The starting design is an 82-residue minibinder that lays two helices and their connecting loop against the hybrid cluster protein-associated redox disulfide domain protein from Bacillota. All structures and outcomes here are computed rather than measured, with each effect judged by comparing modelled interfaces.

Target sequence: MITKEMTVGQVLKQYPQTVQMFLELGMHCLGCPSSTMESVEGAALTHGQNPDELVAKLNKAIVV

Starting binder sequence: SNEAARRLRRIIPSVIGLIRLVGEDPNMSEEGFRILTRAIYNFFKKMGYSEAQIEQFLRAVEGLPPRIANRFMRAWRELKAQ

Co-folded model of the target and the binder:
């Protein structure tokens, strides 16, 4: 289960399928430390998205 | 459209950087790498990029270290064959 406190890097390594959601969010440098070390919550806020909604979308992508 | 082209220019370096990072990670399994490749493939299909735009992305993949590029292209071709 993905939490908003996890880093983007942790999520991508544990659940590679989530890359699609981060690409759709518009993350410019998924392969760089500034993105991979950022929390899911921080990434959501940086891109003007609701963190709880992003977490829900990520968890939906891994359950199905 | 011009918007889709602008997004592609931003997205390609992001995806290439991620493929390199994951491909250099000794802890990433072959299955995990294939799952990553499938998610990237599905993203391009969902967003409706043209064959020419997808080709632009694949040309960038060829610039990765051959070990990583070959892993990615093998998985990509398998997805297309399905």
């Amino acid at each position: 289960m993905i939490t908003k406190e996890m880093t983007v890097g942790q999520v991508l390594k544990q659940y590679p399928q989530t890359v699609q959601m981060f690409l759709e969010l518009g993350m410019h440098c998924l392969g760089c430390p500034s993105s991979t070390m950022e929390s899911v919550e921080g990434a959501a806020l940086t891109h003007g998205q609701n963190p709880d909604e992003l977490v829900a979308k990520l968890n939906k992508a891994i359950v199905v | 459209s011009n918007e889709a082209a602008r997004r592609l220019r931003r997205i390609i370096p992001s995806v290439i950087g991620l493929i390199r990072l994951v491909g250099e990670d000794p802890n990433m399994s072959e299955e995990g790498f294939r799952i990553l490749t499938r998610a990237i493939y599905n993203f391009f299909k969902k967003m409706g990029y043209s064959e020419a735009q997808i080709e632009q992305f694949l040309r960038a993949v060829e610039g990765l270290p051959p070990r990583i590029a070959n892993r990615f292209m093998r998985a990509w071709r398998e997805l297309k064959a399905q």

On the binder's first helix, Ser14 hydrogen-bonds to the backbone of a target loop, while Val15 and Leu18 cover a nonpolar patch formed by target Leu12, Val19, Leu23 and Leu30. Asp25 and Met28, in the connecting loop, meet target Lys13. The second helix sets Ile35, Leu36, Ala39, Phe43 and Lys46 along the target's helical surface from Pro16 to Glu24. This design serves as the reference until a variant outranks it and takes its place; only then are swaps carried forward.

The first variant changes valine 15 to tyrosine and lysine 46 to arginine. The valine rests on target Leu23, and the lysine forms a salt bridge with target Glu24. Predicted binding is reduced. The binder can no longer be placed with confidence, so crowding by the larger tyrosine is only a guess, and neither swap can be blamed alone.

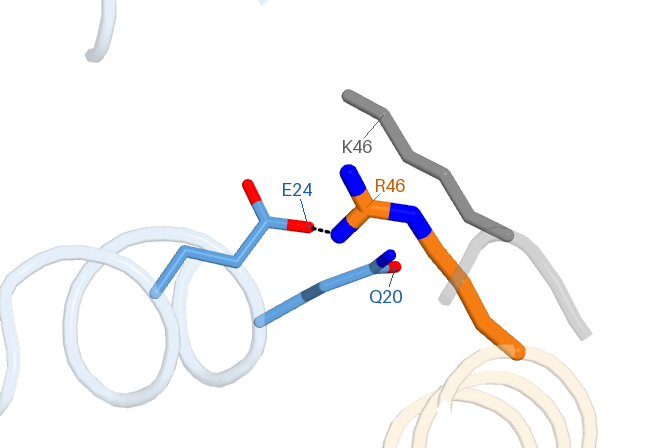
Lysine 46 to arginine beside target Gln20 and Glu24, with the old side chain in gray, the new one in orange and target residues in blue. Only one of the repeated predictions is pictured each time, with dashes for its possible hydrogen bonds; only those that persist from model to model count as bonds in the text.

Swapping alanine 39 to glutamate lengthens a side chain that lies against target Gln17. The variant ranks about level with the reference. Glutamate keeps that contact, reaches target Val19 and hydrogen-bonds to target Gln20, but the cost of partly burying a charge may cancel these gains.

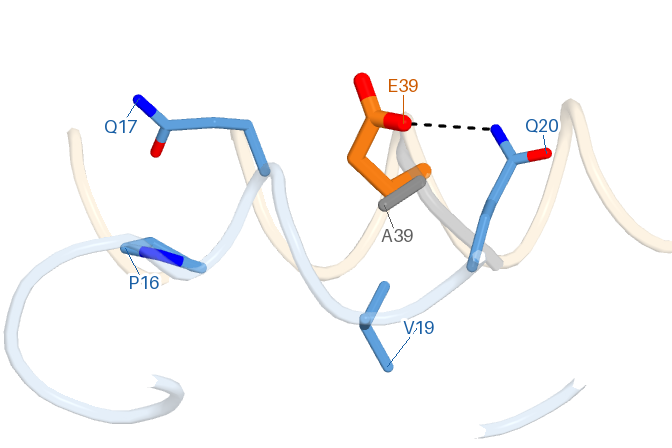
Alanine 39 to glutamate, with target Pro16, Gln17, Val19 and Gln20.

Further along the second helix, asparagine 42 to glutamate alters a residue that only grazes target Gln20. Predicted binding is essentially unchanged. The glutamate is just as peripheral, which probably leaves its charge little to act on.

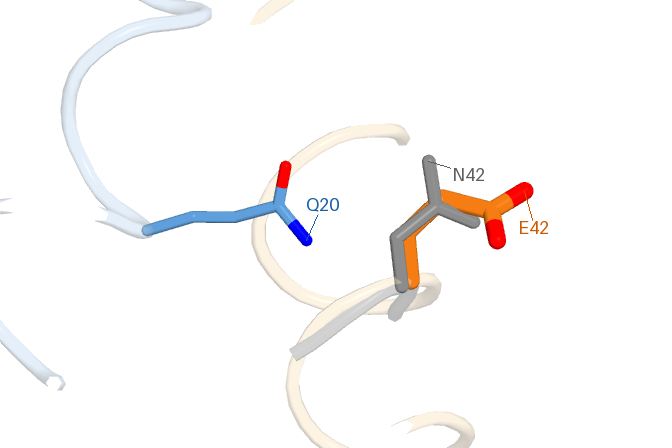
Asparagine 42 to glutamate, with target Gln20.

In the binder's loop, aspartate 25 to proline replaces the salt-bridge partner of target Lys13. Predicted affinity stays about the same. Proline makes no lasting contact with the target, suggesting that the bridge contributes little, as is common for ion pairs exposed to water.

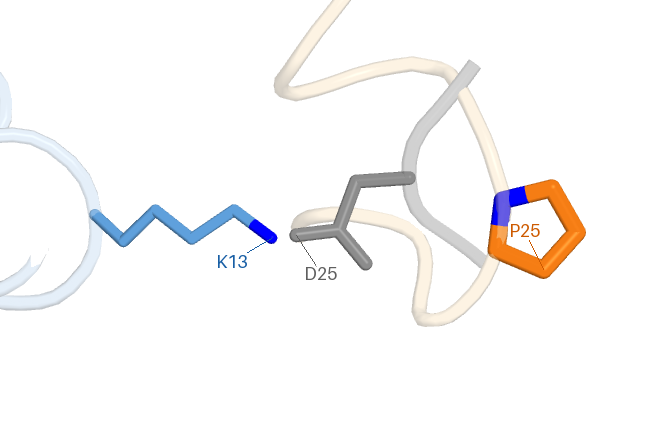
Aspartate 25 to proline, with target Lys13.

The swap of isoleucine 35 to valine trims a side chain seated on target Pro16 and Gln17. The ranking holds steady. Valine touches both residues, so the extra carbon appears dispensable; elsewhere, binder Arg10 comes to rest on target His28.

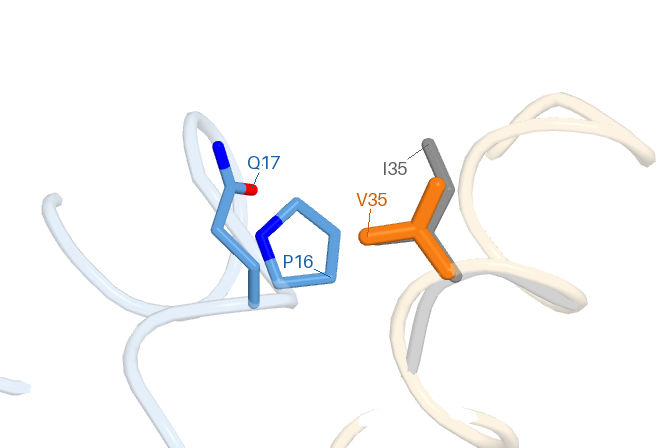
Isoleucine 35 to valine, with target Pro16 and Gln17.

Changing isoleucine 35 to tyrosine presents an aromatic ring to the same two target residues. This variant ranks lower. Tyrosine keeps Gln17 but loses Pro16, and the bridge from binder Asp25 to target Lys13 opens. The site seems to suit a compact, branched side chain better than a long ring.

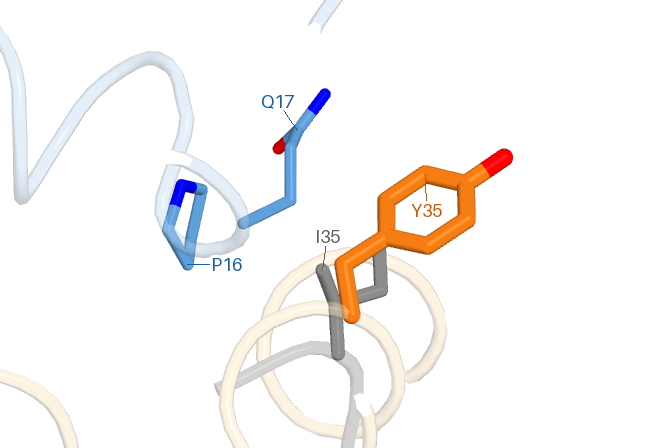
Isoleucine 35 to tyrosine, with target Pro16 and Gln17.

Another variant combines serine 14 to tryptophan with methionine 28 to aspartate. The serine hydrogen-bonds to the backbone of target His28 and Leu30 and touches Cys29, while the methionine leans on target Lys13. Predicted affinity is lower. The binder shifts, with tryptophan lying against target Phe22, Leu23 and Pro33 and bonding to the backbone of Ser34, while the aspartate finds no stable partner. Binder Arg7 gains target Met27, but binder Leu18, Asp25 and Ala39 lose target Leu30, Lys13 and Gln17, respectively. The ring's bulk, the missing methionine or both could be responsible.

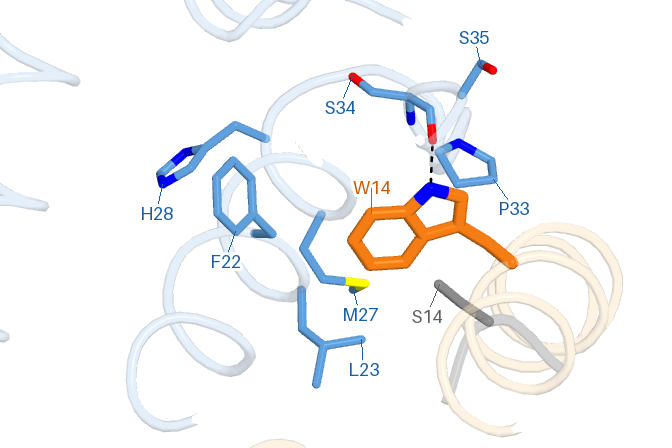
Serine 14 to tryptophan, with target Phe22, Leu23, Met27, His28, Pro33, Ser34 and Ser35.

Serine 14 to aspartate, paired with aspartate 25 to glutamate, alters both the hydrogen bonding to the target loop and the bridge to target Lys13. The pair leaves predicted binding much as it was. Asp14 touches target His28 and bonds to the backbone of Cys29, whereas Glu25 hardly reaches the lysine. One small polar residue can apparently stand in for another against this loop.

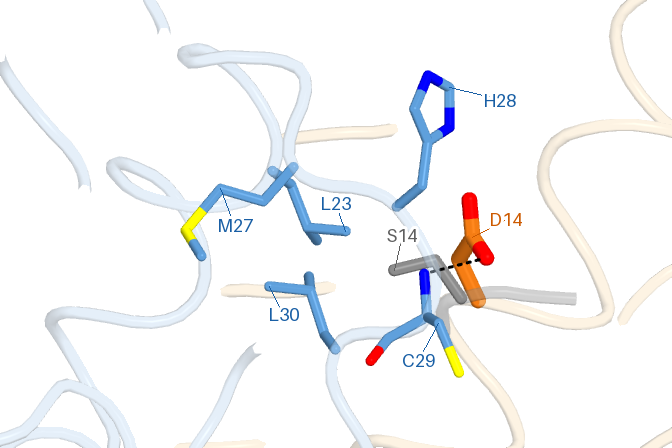
Serine 14 to aspartate, with target Leu23 and Met27 through Leu30.

Leucine 21 to phenylalanine comes together with asparagine 42 to glutamine. The leucine only brushes target Gly31 and Thr36, as the asparagine does target Gln20. Predicted affinity is higher, and both swaps pass into the new reference. Phe21 settles against target Gly9, Lys13, Gly31 and Thr36, while Gln42 stays marginal. Glycines leave exposed backbone on which a flat ring can lie, making the phenylalanine a plausible cause, although no variant separates the two swaps.

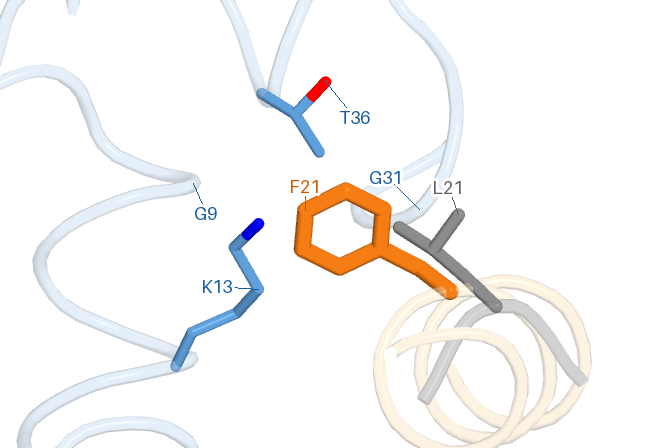
Leucine 21 to phenylalanine, with target Gly9, Lys13, Gly31 and Thr36.

Serine 14 to threonine adds a methyl group to a residue that, in this reference, hydrogen-bonds to the backbone of target Met27 and Leu30. Predicted binding is improved, and the swap is kept. Threonine bonds to the backbone of target His28 and rests against Leu30. Its modest extra bulk probably fills the space beside the loop better while preserving a polar group.

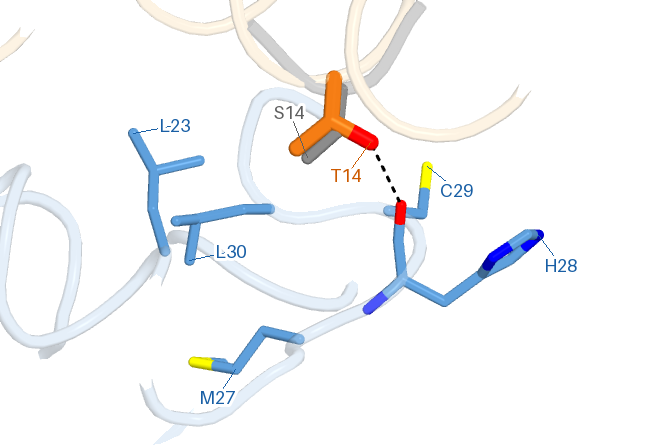
Serine 14 to threonine, with target Leu23 and Met27 through Leu30.

With aspartate 25 to leucine, a nonpolar side chain replaces one that now simply lies against target Lys13. The variant ranks lower than the reference. Leucine still touches the lysine, but binder Phe21 no longer does, and binder Thr14 loses its hydrogen bond to target His28. Since proline is tolerated here in the starting design, disturbance of these other contacts is a likelier cause than loss of charge.

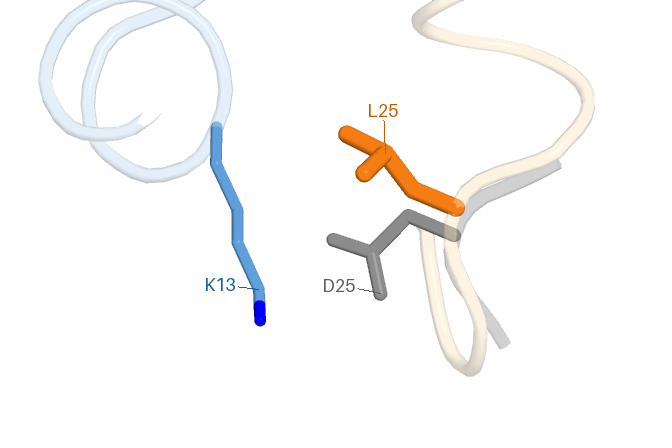
Aspartate 25 to leucine, with target Lys13.

On the second helix, leucine 36 to phenylalanine enlarges a residue in contact with target Val19. This variant ranks higher and becomes the reference. The ring spans target Pro16 and Val19, and binder Ile40 also reaches Val19. Fuller coverage of this nonpolar patch seems to outweigh the contacts lost on the first helix, where Thr14 leaves target Leu30 and Leu18 leaves target Val19.

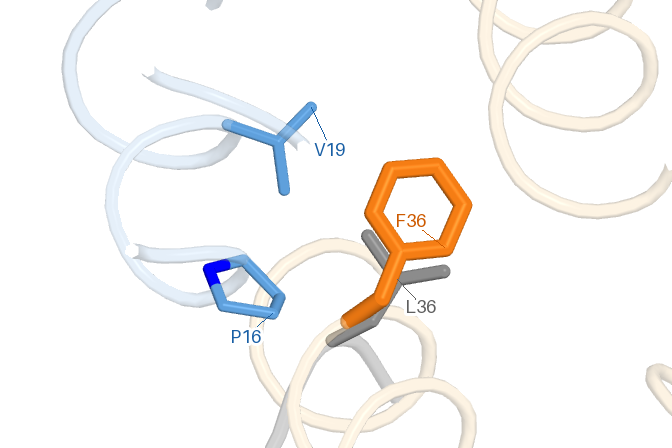
Leucine 36 to phenylalanine, with target Pro16 and Val19.

Glycine 17 to histidine and methionine 28 to tryptophan are introduced together. The glycine sits at the edge of contact with target Gly31, and the methionine covers target Lys13 and Pro16. Together they give lower predicted affinity. His17 meets Gly31, Trp28 adds target Leu12 to the methionine's partners, and binder Asp25 regains its bridge to Lys13. These added contacts do not explain the decline.

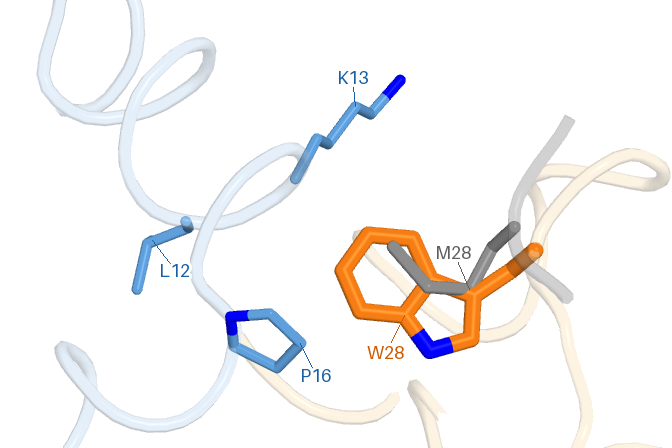
Methionine 28 to tryptophan, with target Leu12, Lys13 and Pro16.

Swapping lysine 46 to histidine replaces the side chain that lies along target Glu24 and pairs with its charge. Predicted binding is about unchanged. Histidine hydrogen-bonds to target Gln20 and Glu24, which may compensate for the salt bridge.

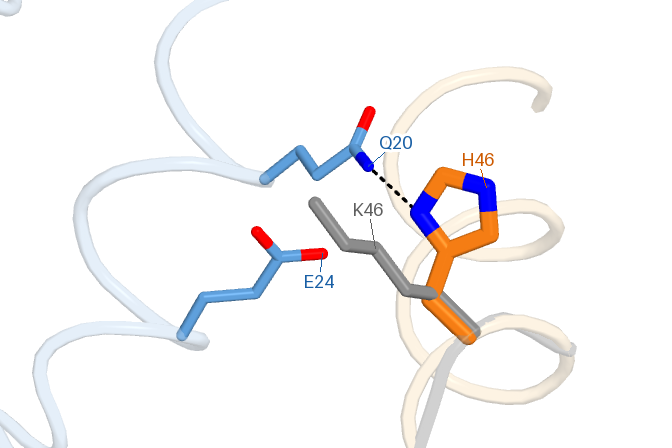
Lysine 46 to histidine, with target Gln20 and Glu24.

Arginine 10 to methionine removes a charge from a residue that only skims target His28. There is no clear change in rank. Methionine does lie against the histidine, but a contact at the rim of the interface presumably adds little.

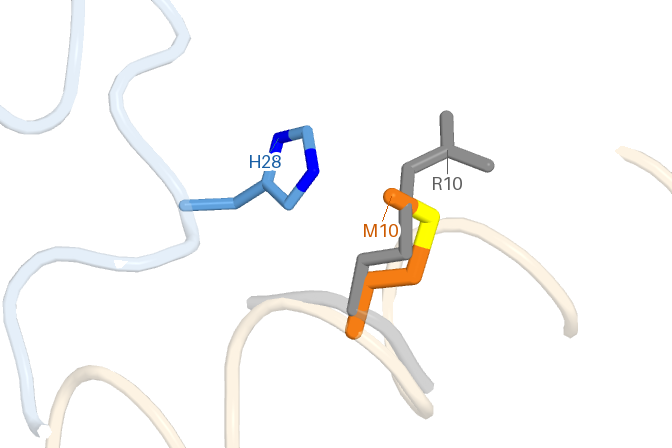
Arginine 10 to methionine, with target His28.

Threonine 14 to histidine replaces a residue that touches target His28 and bonds to its backbone. Predicted affinity is comparable to that of the reference. The new ring turns to target Pro33 and Ser34, while binder Leu18 loses target Leu30 and Gly31. The new packing may offset those losses, implying that the backbone hydrogen bond is replaceable.

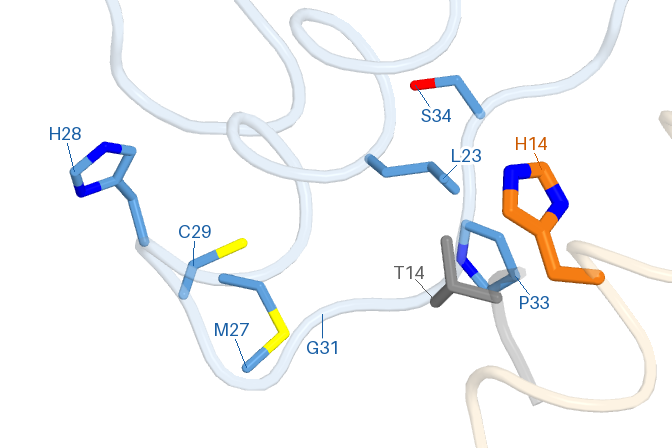
Threonine 14 to histidine, with target Leu23, Met27, His28, Cys29, Gly31, Pro33 and Ser34.

Isoleucine 35 to valine recurs, now beside binder Phe36, with the isoleucine still on target Pro16 and Gln17. Once more the variant ranks about even. Valine preserves both contacts, so tolerance of the shorter side chain seems to hold in either setting.

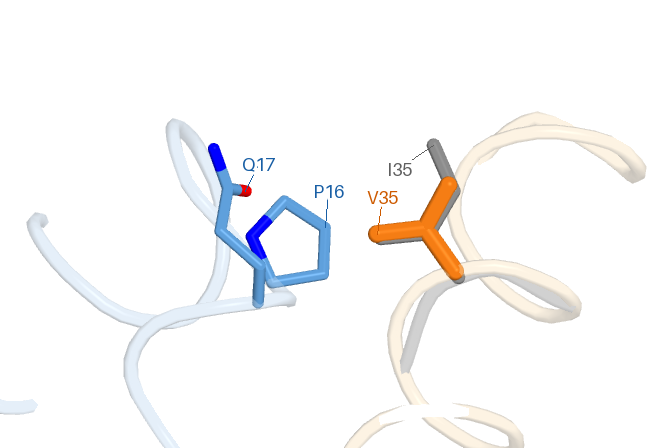
Isoleucine 35 to valine, again with target Pro16 and Gln17.

The best design overall carries serine 14 to threonine, leucine 21 to phenylalanine, leucine 36 to phenylalanine and asparagine 42 to glutamine. It ranks far higher than the starting design, and its interface is modelled with confidence.

Final binder sequence: SNEAARRLRRIIPTVIGLIRFVGEDPNMSEEGFRIFTRAIYQFFKKMGYSEAQIEQFLRAVEGLPPRIANRFMRAWRELKAQ

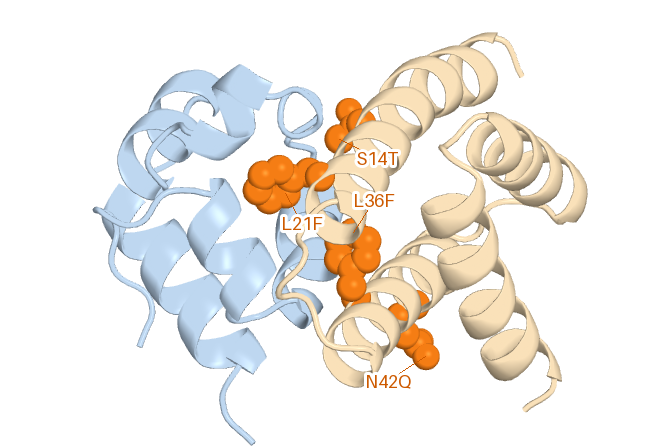
The whole final complex, with the target in pale blue, the binder in pale orange and side chains that differ from the start as orange spheres.

Against this target, the predictions favor a largely nonpolar face with aromatic rings at particular sites: Phe36 over target Pro16 and Val19, and probably Phe21 against target Gly9, Lys13 and Thr36. Beside the target loop, position 14 does best with a polar residue of moderate size, threonine or histidine. Position 35 suits a compact branched residue, isoleucine or valine, and position 46 accepts lysine or histidine as a polar partner for target Glu24. Binder Val15, Leu18, Met28, Ile40 and Phe43 complete the nonpolar surface, though their individual contributions are untested. Positions 10, 39 and 42 tolerate the swaps tried, and a salt bridge to target Lys13 appears optional.

The predictions disfavor tyrosine at position 35 and leucine at position 25, along with three binder combinations: Tyr15 with Arg46, Trp14 with Asp28, and His17 with Trp28. Larger side chains and additional contacts are therefore not enough to raise predicted affinity; the fit of each side chain to its own patch of the target appears to matter more.